A binder for this site has to cover a helical surface where exposed nonpolar side chains sit beside acidic and basic ones, and any polar group it takes out of water needs a new partner. The target is a bacterial protein annotated as containing a signal transduction histidine kinase subgroup 3 dimerisation and phosphoacceptor domain. All structures and binding outcomes here were computed, not measured.

Target sequence: MGAHFNVSLDLPHAGTIASRIVRFVETRSGSEGDGDGELVRIAEEIHDALVGCSMSGENPPEAEARELRERVAALARELVDRIEAVGAAHDRLGQHVRNLFECLELGEEGAEISLRAGEDPSSIQRPV

Starting 69-residue minibinder: SLEEKKKAMLENMSFFQLPELGKEKGNPEMLKIIEETKKNYKKMEFAERRPYILKKEEELIDAYLKSQQ

The predicted pose of the binder on its target:
């Protein structure tokens, strides 16, 4: 048994994290911290890209998996840029961003960019 | 309780994990929902897609829990 979606990536976990990111952004910064809804839109694009790959129904070829990884990472970087621009940084959101990058096998970048998204360095520990 | 288990699954599972569960268990109701979703998802406008997936996640969980009774 192997997972169709994570030969080189943990796509099921990435998709779950993307869903959590959208939900977090919607509830905390909808109209107040994200005046034009750009955080929600970017988060939804990440989620849609991962669901769209899942809808193919097959384990993607290596080239397609690499393109998905690059697309999701680019969207996540754009999300973090926007988080910084509108002042929406938050510890929980930063943790989700770190976890998303880990699912993409980009953990070193994730450790750096999660701080920009608001992950609290003093709370970089597993939850109890 | 059934209600507590559903709540836990909604919090911890997503459309990426639920289809694998349906395939692993051979649950025909879940497999039908998966196929319906595949047919409809790409035809939907972007704004409709996420609410649809969230609804299908709940339907998959309901079908799974029903099979456990």
């Amino acid at each position: 048994m192997g997972a169709h979606f994570n030969v080189s990536l943990d796509l099921p976990h990435a998709g779950t994290i993307a869903s959590r990111i959208v939900r977090f952004v919607e509830t905390r910064s909808g109209s107040e911290g994200d005046g034009d809804g750009e955080l929600v839109r970017i988060a939804e694009e990440i989620h849609d890209a991962l669901v769209g790959c899942s809808m193919s129904g097959e384990n993607p070829p290596e080239a397609e998996a690499r393109e998905l990884r690059e697309r999701v990472a680019a969207l996540a970087r754009e999300l973090v840029d926007r988080i910084e621009a509108v002042g929406a940084a938050h510890d929980r959101l930063g943790q989700h961003v770190r976890n998303l990058f880990e699912c993409l096998e980009l953990g070193e970048e994730g450790a750096e960019i999660s701080l920009r998204a608001g992950e609290d360095p003093s709370s970089i520990q597993r939850p109890v | 309780s059934l209600e507590e288990k559903k709540k836990a699954m909604l919090e911890n599972m997503s459309f990426f994990q639920l289809p694998e569960l349906g395939k692993e268990k051979g649950n025909p109701e879940m497999l039908k929902i998966i196929e319906e979703t595949k047919k409809n998802y790409k035809k939907m406008e972007f704004a409709e897609r996420r609410p649809y997936i969230l609804k299908k996640e709940e339907e998959l969980i309901d079908a799974y829990l029903k099979s456990q009774q």

The starting design was the first parent, and each parent stayed until a mutant improved on it. The first change to the binder, Ile53→Asp, replaced a helix 4 residue that rested against target Val51. Predicted binding was weaker, and the mutant could not be placed reliably. A carboxylate probably made a poor neighbour for valine.

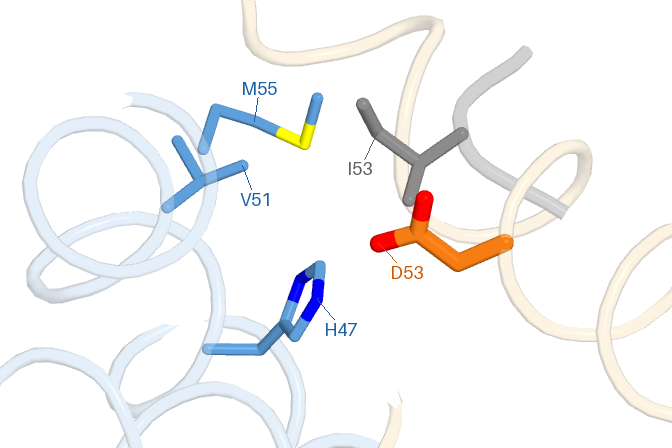
Ile53→Asp near target His47, Val51 and Met55, with the old side chain gray, the new one orange and target residues blue. Dashes in these pictures mark polar contacts in a single prediction; only those that persist from model to model count as bonds in the text.

Thr37→Leu altered a helix 3 residue that grazed target Met55. The predicted effect was negative. No dependable binding mode emerged, and that faint original contact did not explain the loss.

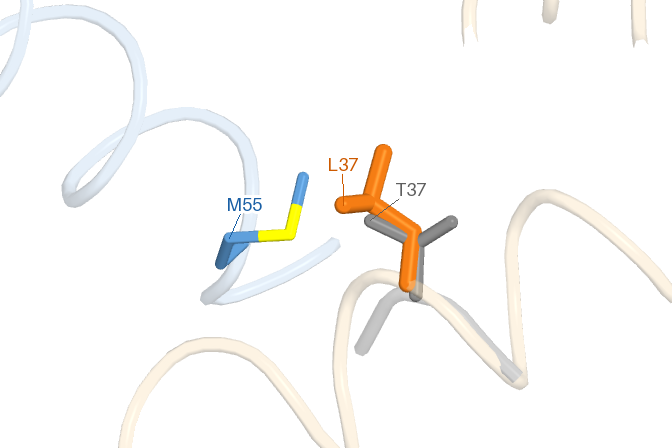
Thr37→Leu beside target Met55, overlaid on the parent's pose.

Glu24→Leu came with Phe46→Lys. Binder Glu24, in helix 2, had no consistent partner, while Phe46, in helix 4, lay against target Glu44, Glu45 and Asp48. This was a poorer predicted binder, with an uncertain placement. Lysine might seem suited to those acids, but a ring may cover their carbon stems better. Either change could have been responsible.

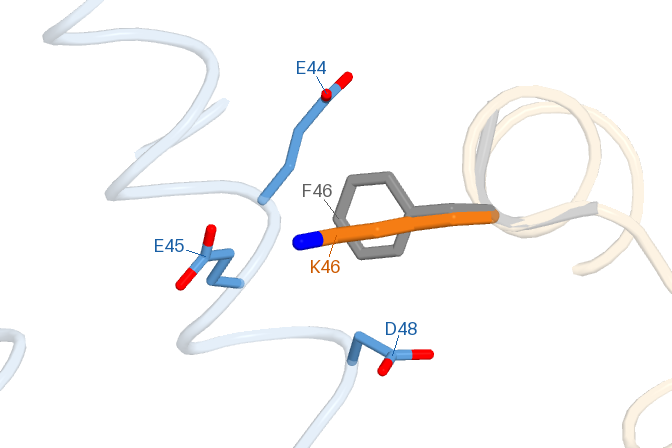
Phe46→Lys near target Glu44, Glu45 and Asp48, overlaid on the parent's pose.

Ser14→Ile and Phe46→Gly replaced a loop serine, hydrogen-bonded to target Thr16, and the same ring. Predicted binding weakened, leaving no trustworthy contacts. The lost hydroxyl, the lost ring or a helix loosened by glycine could each have contributed.

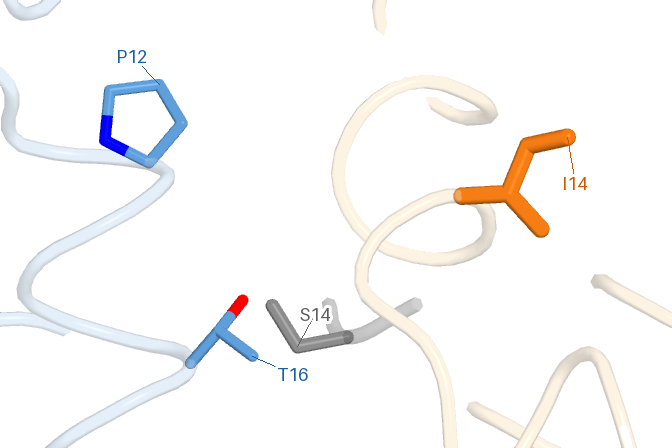
Ser14→Ile near target Pro12 and Thr16, overlaid on the parent's pose.

Lys38→Asn, at a helix 3 position that brushed target Met55 and Gly57, was paired with Phe46→Leu over the acidic patch. The predicted effect was negative and the complex poorly defined. Leucine may not substitute for a flat ring, though position 46 was not tested alone.

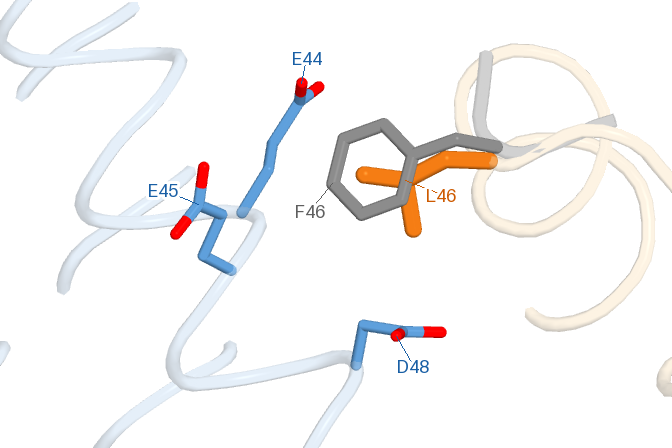
Phe46→Leu near target Glu44, Glu45 and Asp48, overlaid on the parent's pose.

Pro19→Ile in helix 2 and Leu31→Gln in helix 3 replaced residues with no persistent target contact. Predicted binding was stronger, and this mutant became the parent. Ile19 just reached target Ser54, while Gln31 found no regular partner. Removing a proline from within helix 2 may have steadied it, but the two changes were not separated.

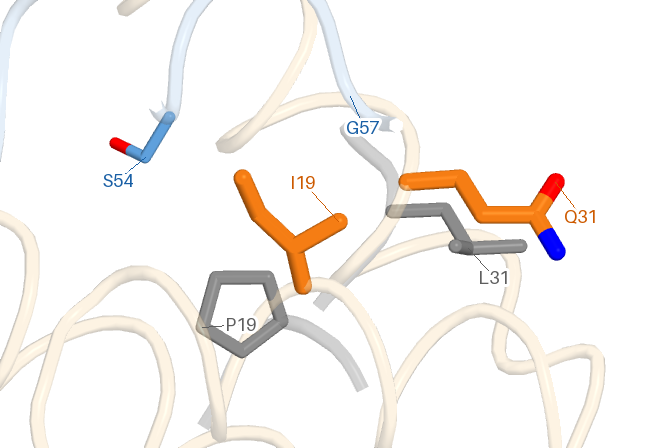
Pro19→Ile and Leu31→Gln, with target Ser54 and Gly57.

Phe15→Val and Ile53→Ser changed side chains that leaned on target Met55 and Val51, respectively. The result was a far poorer predicted binder with no settled position. Both changes removed hydrocarbon from the same nonpolar patch, which probably left it poorly covered.

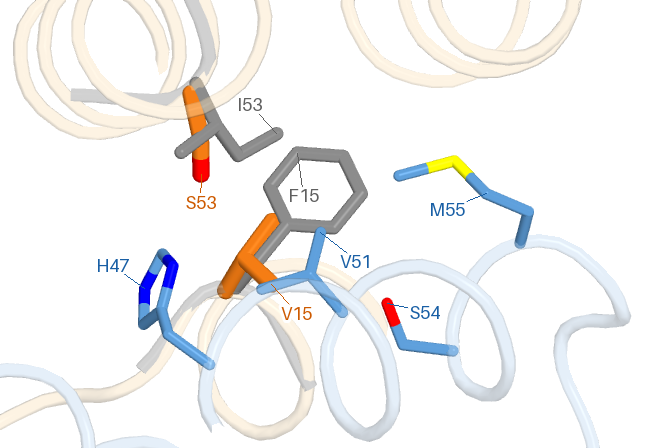
Phe15→Val and Ile53→Ser near target Val51 and Met55, overlaid on the parent's pose.

Phe16→Glu was combined with Glu45→Asp. In this parent, binder Phe16 touched target Leu11, Pro12 and Ser54, and the binder's own Glu45 sat in a loop without lasting contact. Predicted binding was much weaker. The geometry was unreliable, but placing a charge on a largely nonpolar surface seemed the likelier cause.

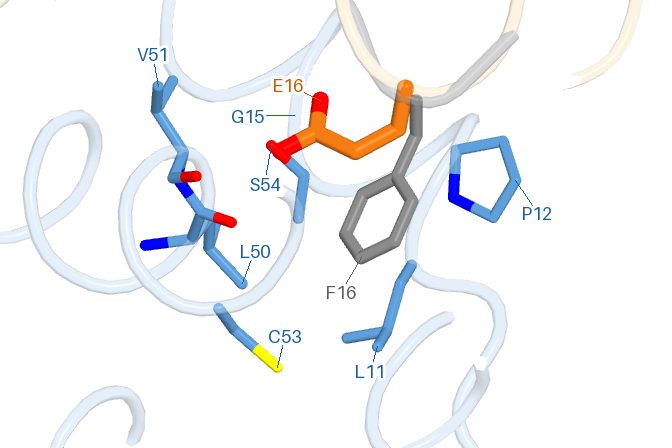
Phe16→Glu near target Leu11, Pro12, Val51 and Ser54, overlaid on the parent's pose.

Next came Gln17→Glu and Ala47→Lys. Gln17, in helix 2, touched target Pro12 and hydrogen-bonded to Thr16, whereas Ala47, in helix 4, made no steady contact. The predicted effect was positive, and both changes joined the parent. Glu17 only skimmed target Thr16 and Lys47 gained no partner, so the contacts did not explain the improvement.

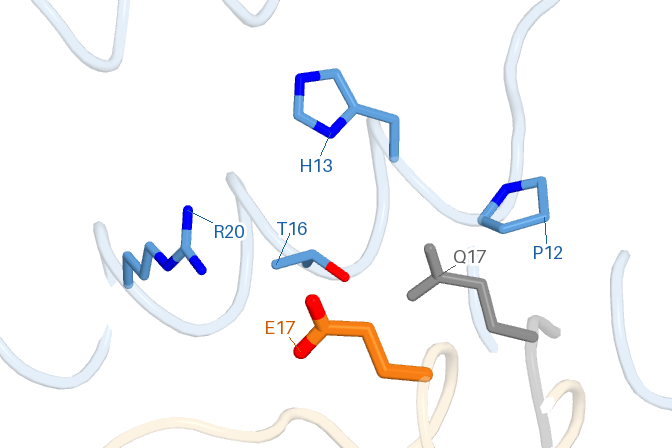
Gln17→Glu near target Pro12, His13, Thr16 and Arg20.

Ser14→His changed only the loop residue that nestled against target Thr16 and hydrogen-bonded to it. Predicted binding became far weaker, with no convincing docked arrangement. Histidine can form hydrogen bonds too, so its bulk or geometry was the probable obstacle.

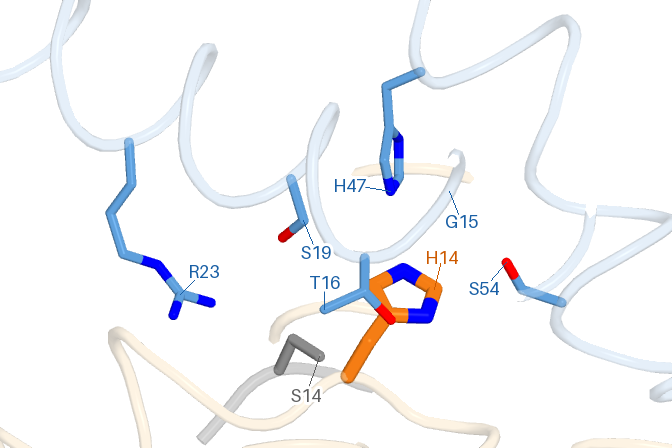
Ser14→His near target Gly15, Thr16, Ser19 and His47.

Arg49→Asn and Arg50→Asp altered neighbours in helix 4. Arg49 formed a salt bridge with target Asp48. Arg50 formed one with target Glu26 and lay against Val22 and Glu44, although close to the like-charged Arg23. The predicted effect was strongly negative, and the new contacts were unresolved. Together, the changes presumably traded attraction to the acidic patch for repulsion.

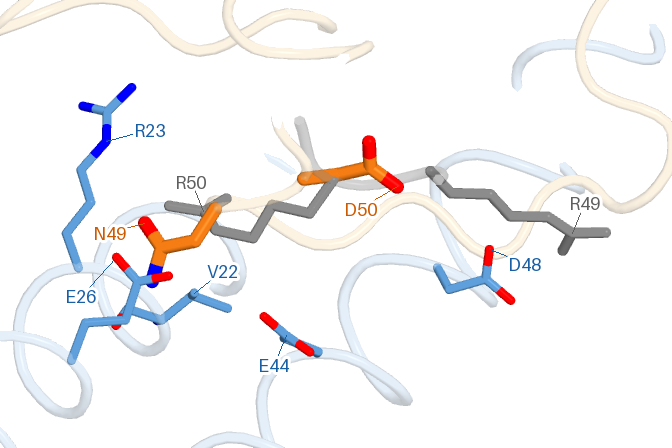
Arg49→Asn and Arg50→Asp near target Glu26, Glu44 and Asp48, overlaid on the parent's pose.

Phe46→Arg and Ile53→Ser replaced the ring over the target's acids and the side chain on target Val51. This mutant was a much poorer predicted binder and lacked a clear orientation. Any attraction from arginine apparently failed to offset the lost nonpolar packing.

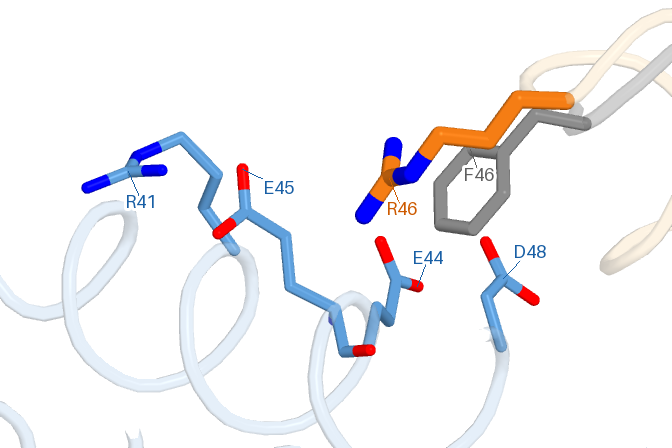
Phe46→Arg near target Arg41, Glu44, Glu45 and Asp48.

Glu17→Asn and Ile19→Pro revisited helix 2, where Glu17 lightly touched target Thr16 and Ile19 grazed target Ser54 and Met55. Predicted binding was far weaker, and the placement doubtful. This fitted the idea that proline at 19 disturbs the helix, though Asn17, also a poor helix former, could have shared the blame.

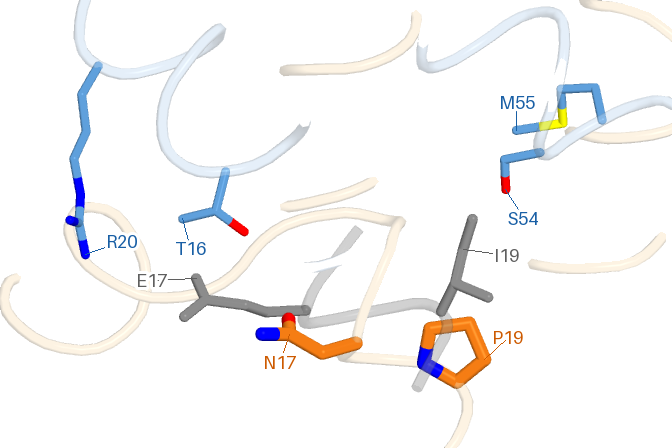
Glu17→Asn and Ile19→Pro near target Thr16, Arg20, Ser54 and Met55.

Phe16→Ile replaced a ring that now sat among target Pro12, Gly15, Leu50, Val51 and Ser54. The predicted effect was negative. Ile16 contacted target Leu11, Pro12, Val51 and Ser54, and the backbone of binder Leu10 gained a hydrogen bond to target Arg23. The branched side chain seemingly gave up the reach to Gly15 and Leu50 without enough in return.

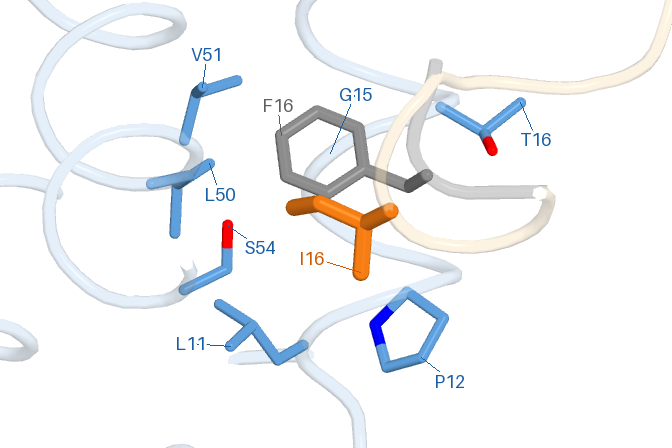
Phe16→Ile near target Leu11, Pro12, Gly15, Leu50, Val51 and Ser54.

Phe16→Pro replaced the same ring in the same surroundings. Predicted binding was far stronger, making this mutant the parent. Pro16 kept contact with target Pro12, Val51 and Ser54. Binder Ser14 gained a hydrogen bond to the backbone of target Thr16, and binder Glu17 now touched and hydrogen-bonded to target His13.

Proline lost Gly15 and Leu50 just as isoleucine had, so backbone shape was a likelier explanation than coverage. Unlike position 19, position 16 lies at the very start of helix 2, where proline fits comfortably and may have held its neighbours in position to bond.

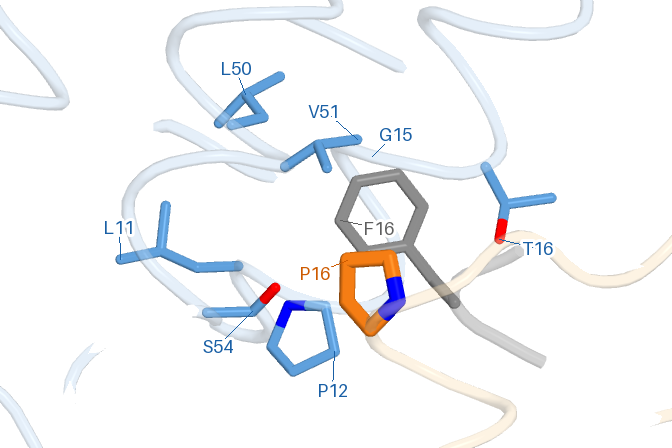
Phe16→Pro near target Pro12, Gly15, Thr16, Leu50, Val51 and Ser54.

Ser14→Asn changed a serine by now hydrogen-bonded to both the side chain and backbone of target Thr16. Predicted binding was about the same, and the parent kept serine. Asn14 rested on target Gly15 and Thr16, bonded to the Gly15 backbone and retained its own backbone bond to Thr16. Elsewhere, binder Arg50 lost salt bridges to target Glu26 and Glu44, bonded to Ser19 and approached Arg23. The gains and losses may have cancelled.

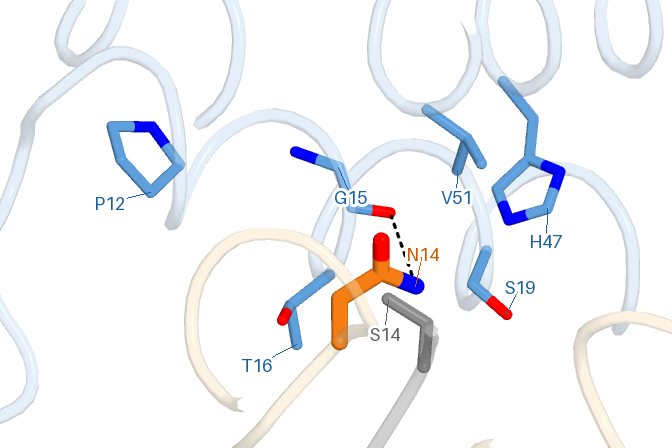
Ser14→Asn near target Gly15, Thr16 and Ser19.

Lys38→Met and Tyr41→Ile both lay in helix 3. Lys38 pressed against target Met55, while Tyr41 covered target Val51, Gly52 and Met55 and hydrogen-bonded to Asp48. The predicted effect was strongly negative, with no credible complex. Isoleucine has neither tyrosine's reach nor its hydroxyl, a plausible cause, although Met38 may also have mattered.

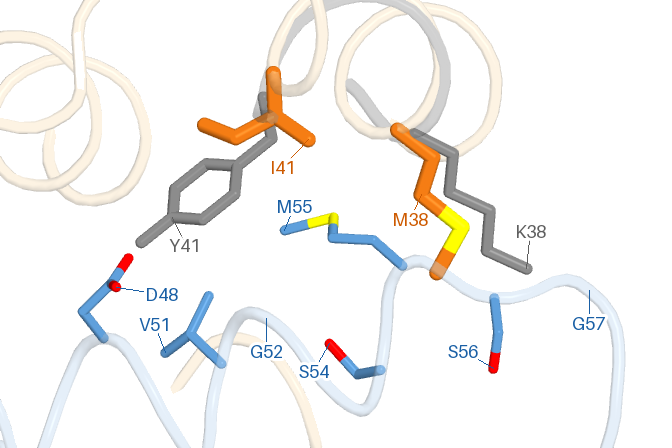
Lys38→Met and Tyr41→Ile near target Asp48, Val51, Gly52 and Met55, overlaid on the parent's pose.

The best design carried Phe16→Pro, Gln17→Glu, Pro19→Ile, Leu31→Gln and Ala47→Lys. It was a far better predicted binder than the start, with a confidently modelled interface.

Its sequence: SLEEKKKAMLENMSFPELIELGKEKGNPEMQKIIEETKKNYKKMEFKERRPYILKKEEELIDAYLKSQQ

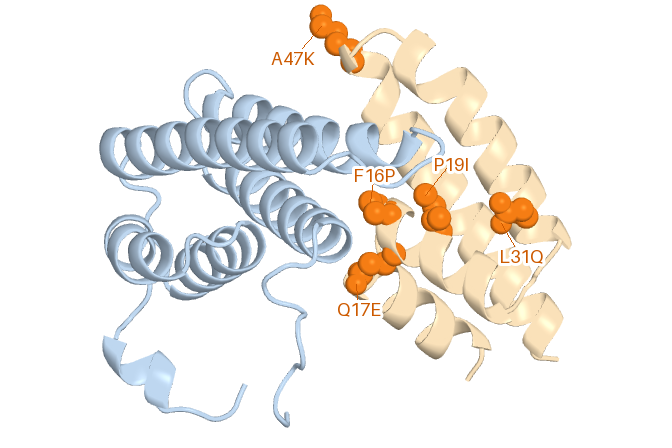
The final complex, with the target pale blue, the binder pale orange and side chains that differ from the start as orange spheres.

The predictions favored nonpolar cover for target Pro12, Val51 and Met55, supplied mainly by binder Phe15, Pro16, Tyr41 and Ile53. At the target's acidic patch, they favored binder Arg49 and Arg50 for salt bridges, Tyr41 for a hydrogen bond and Phe46 for packing, though that evidence came from paired changes. Around target His13 and Thr16, they favored a compact hydrogen-bonding residue at binder position 14, serine or asparagine, and proline at 16, with Glu17 as a polar partner. The single changes argued against histidine at 14, isoleucine at 16 and aspartate at 53. Less directly, the pairs argued against a charge at 16, proline at 19, and giving up the arginines at 49 and 50 or the rings at 15, 41 and 46.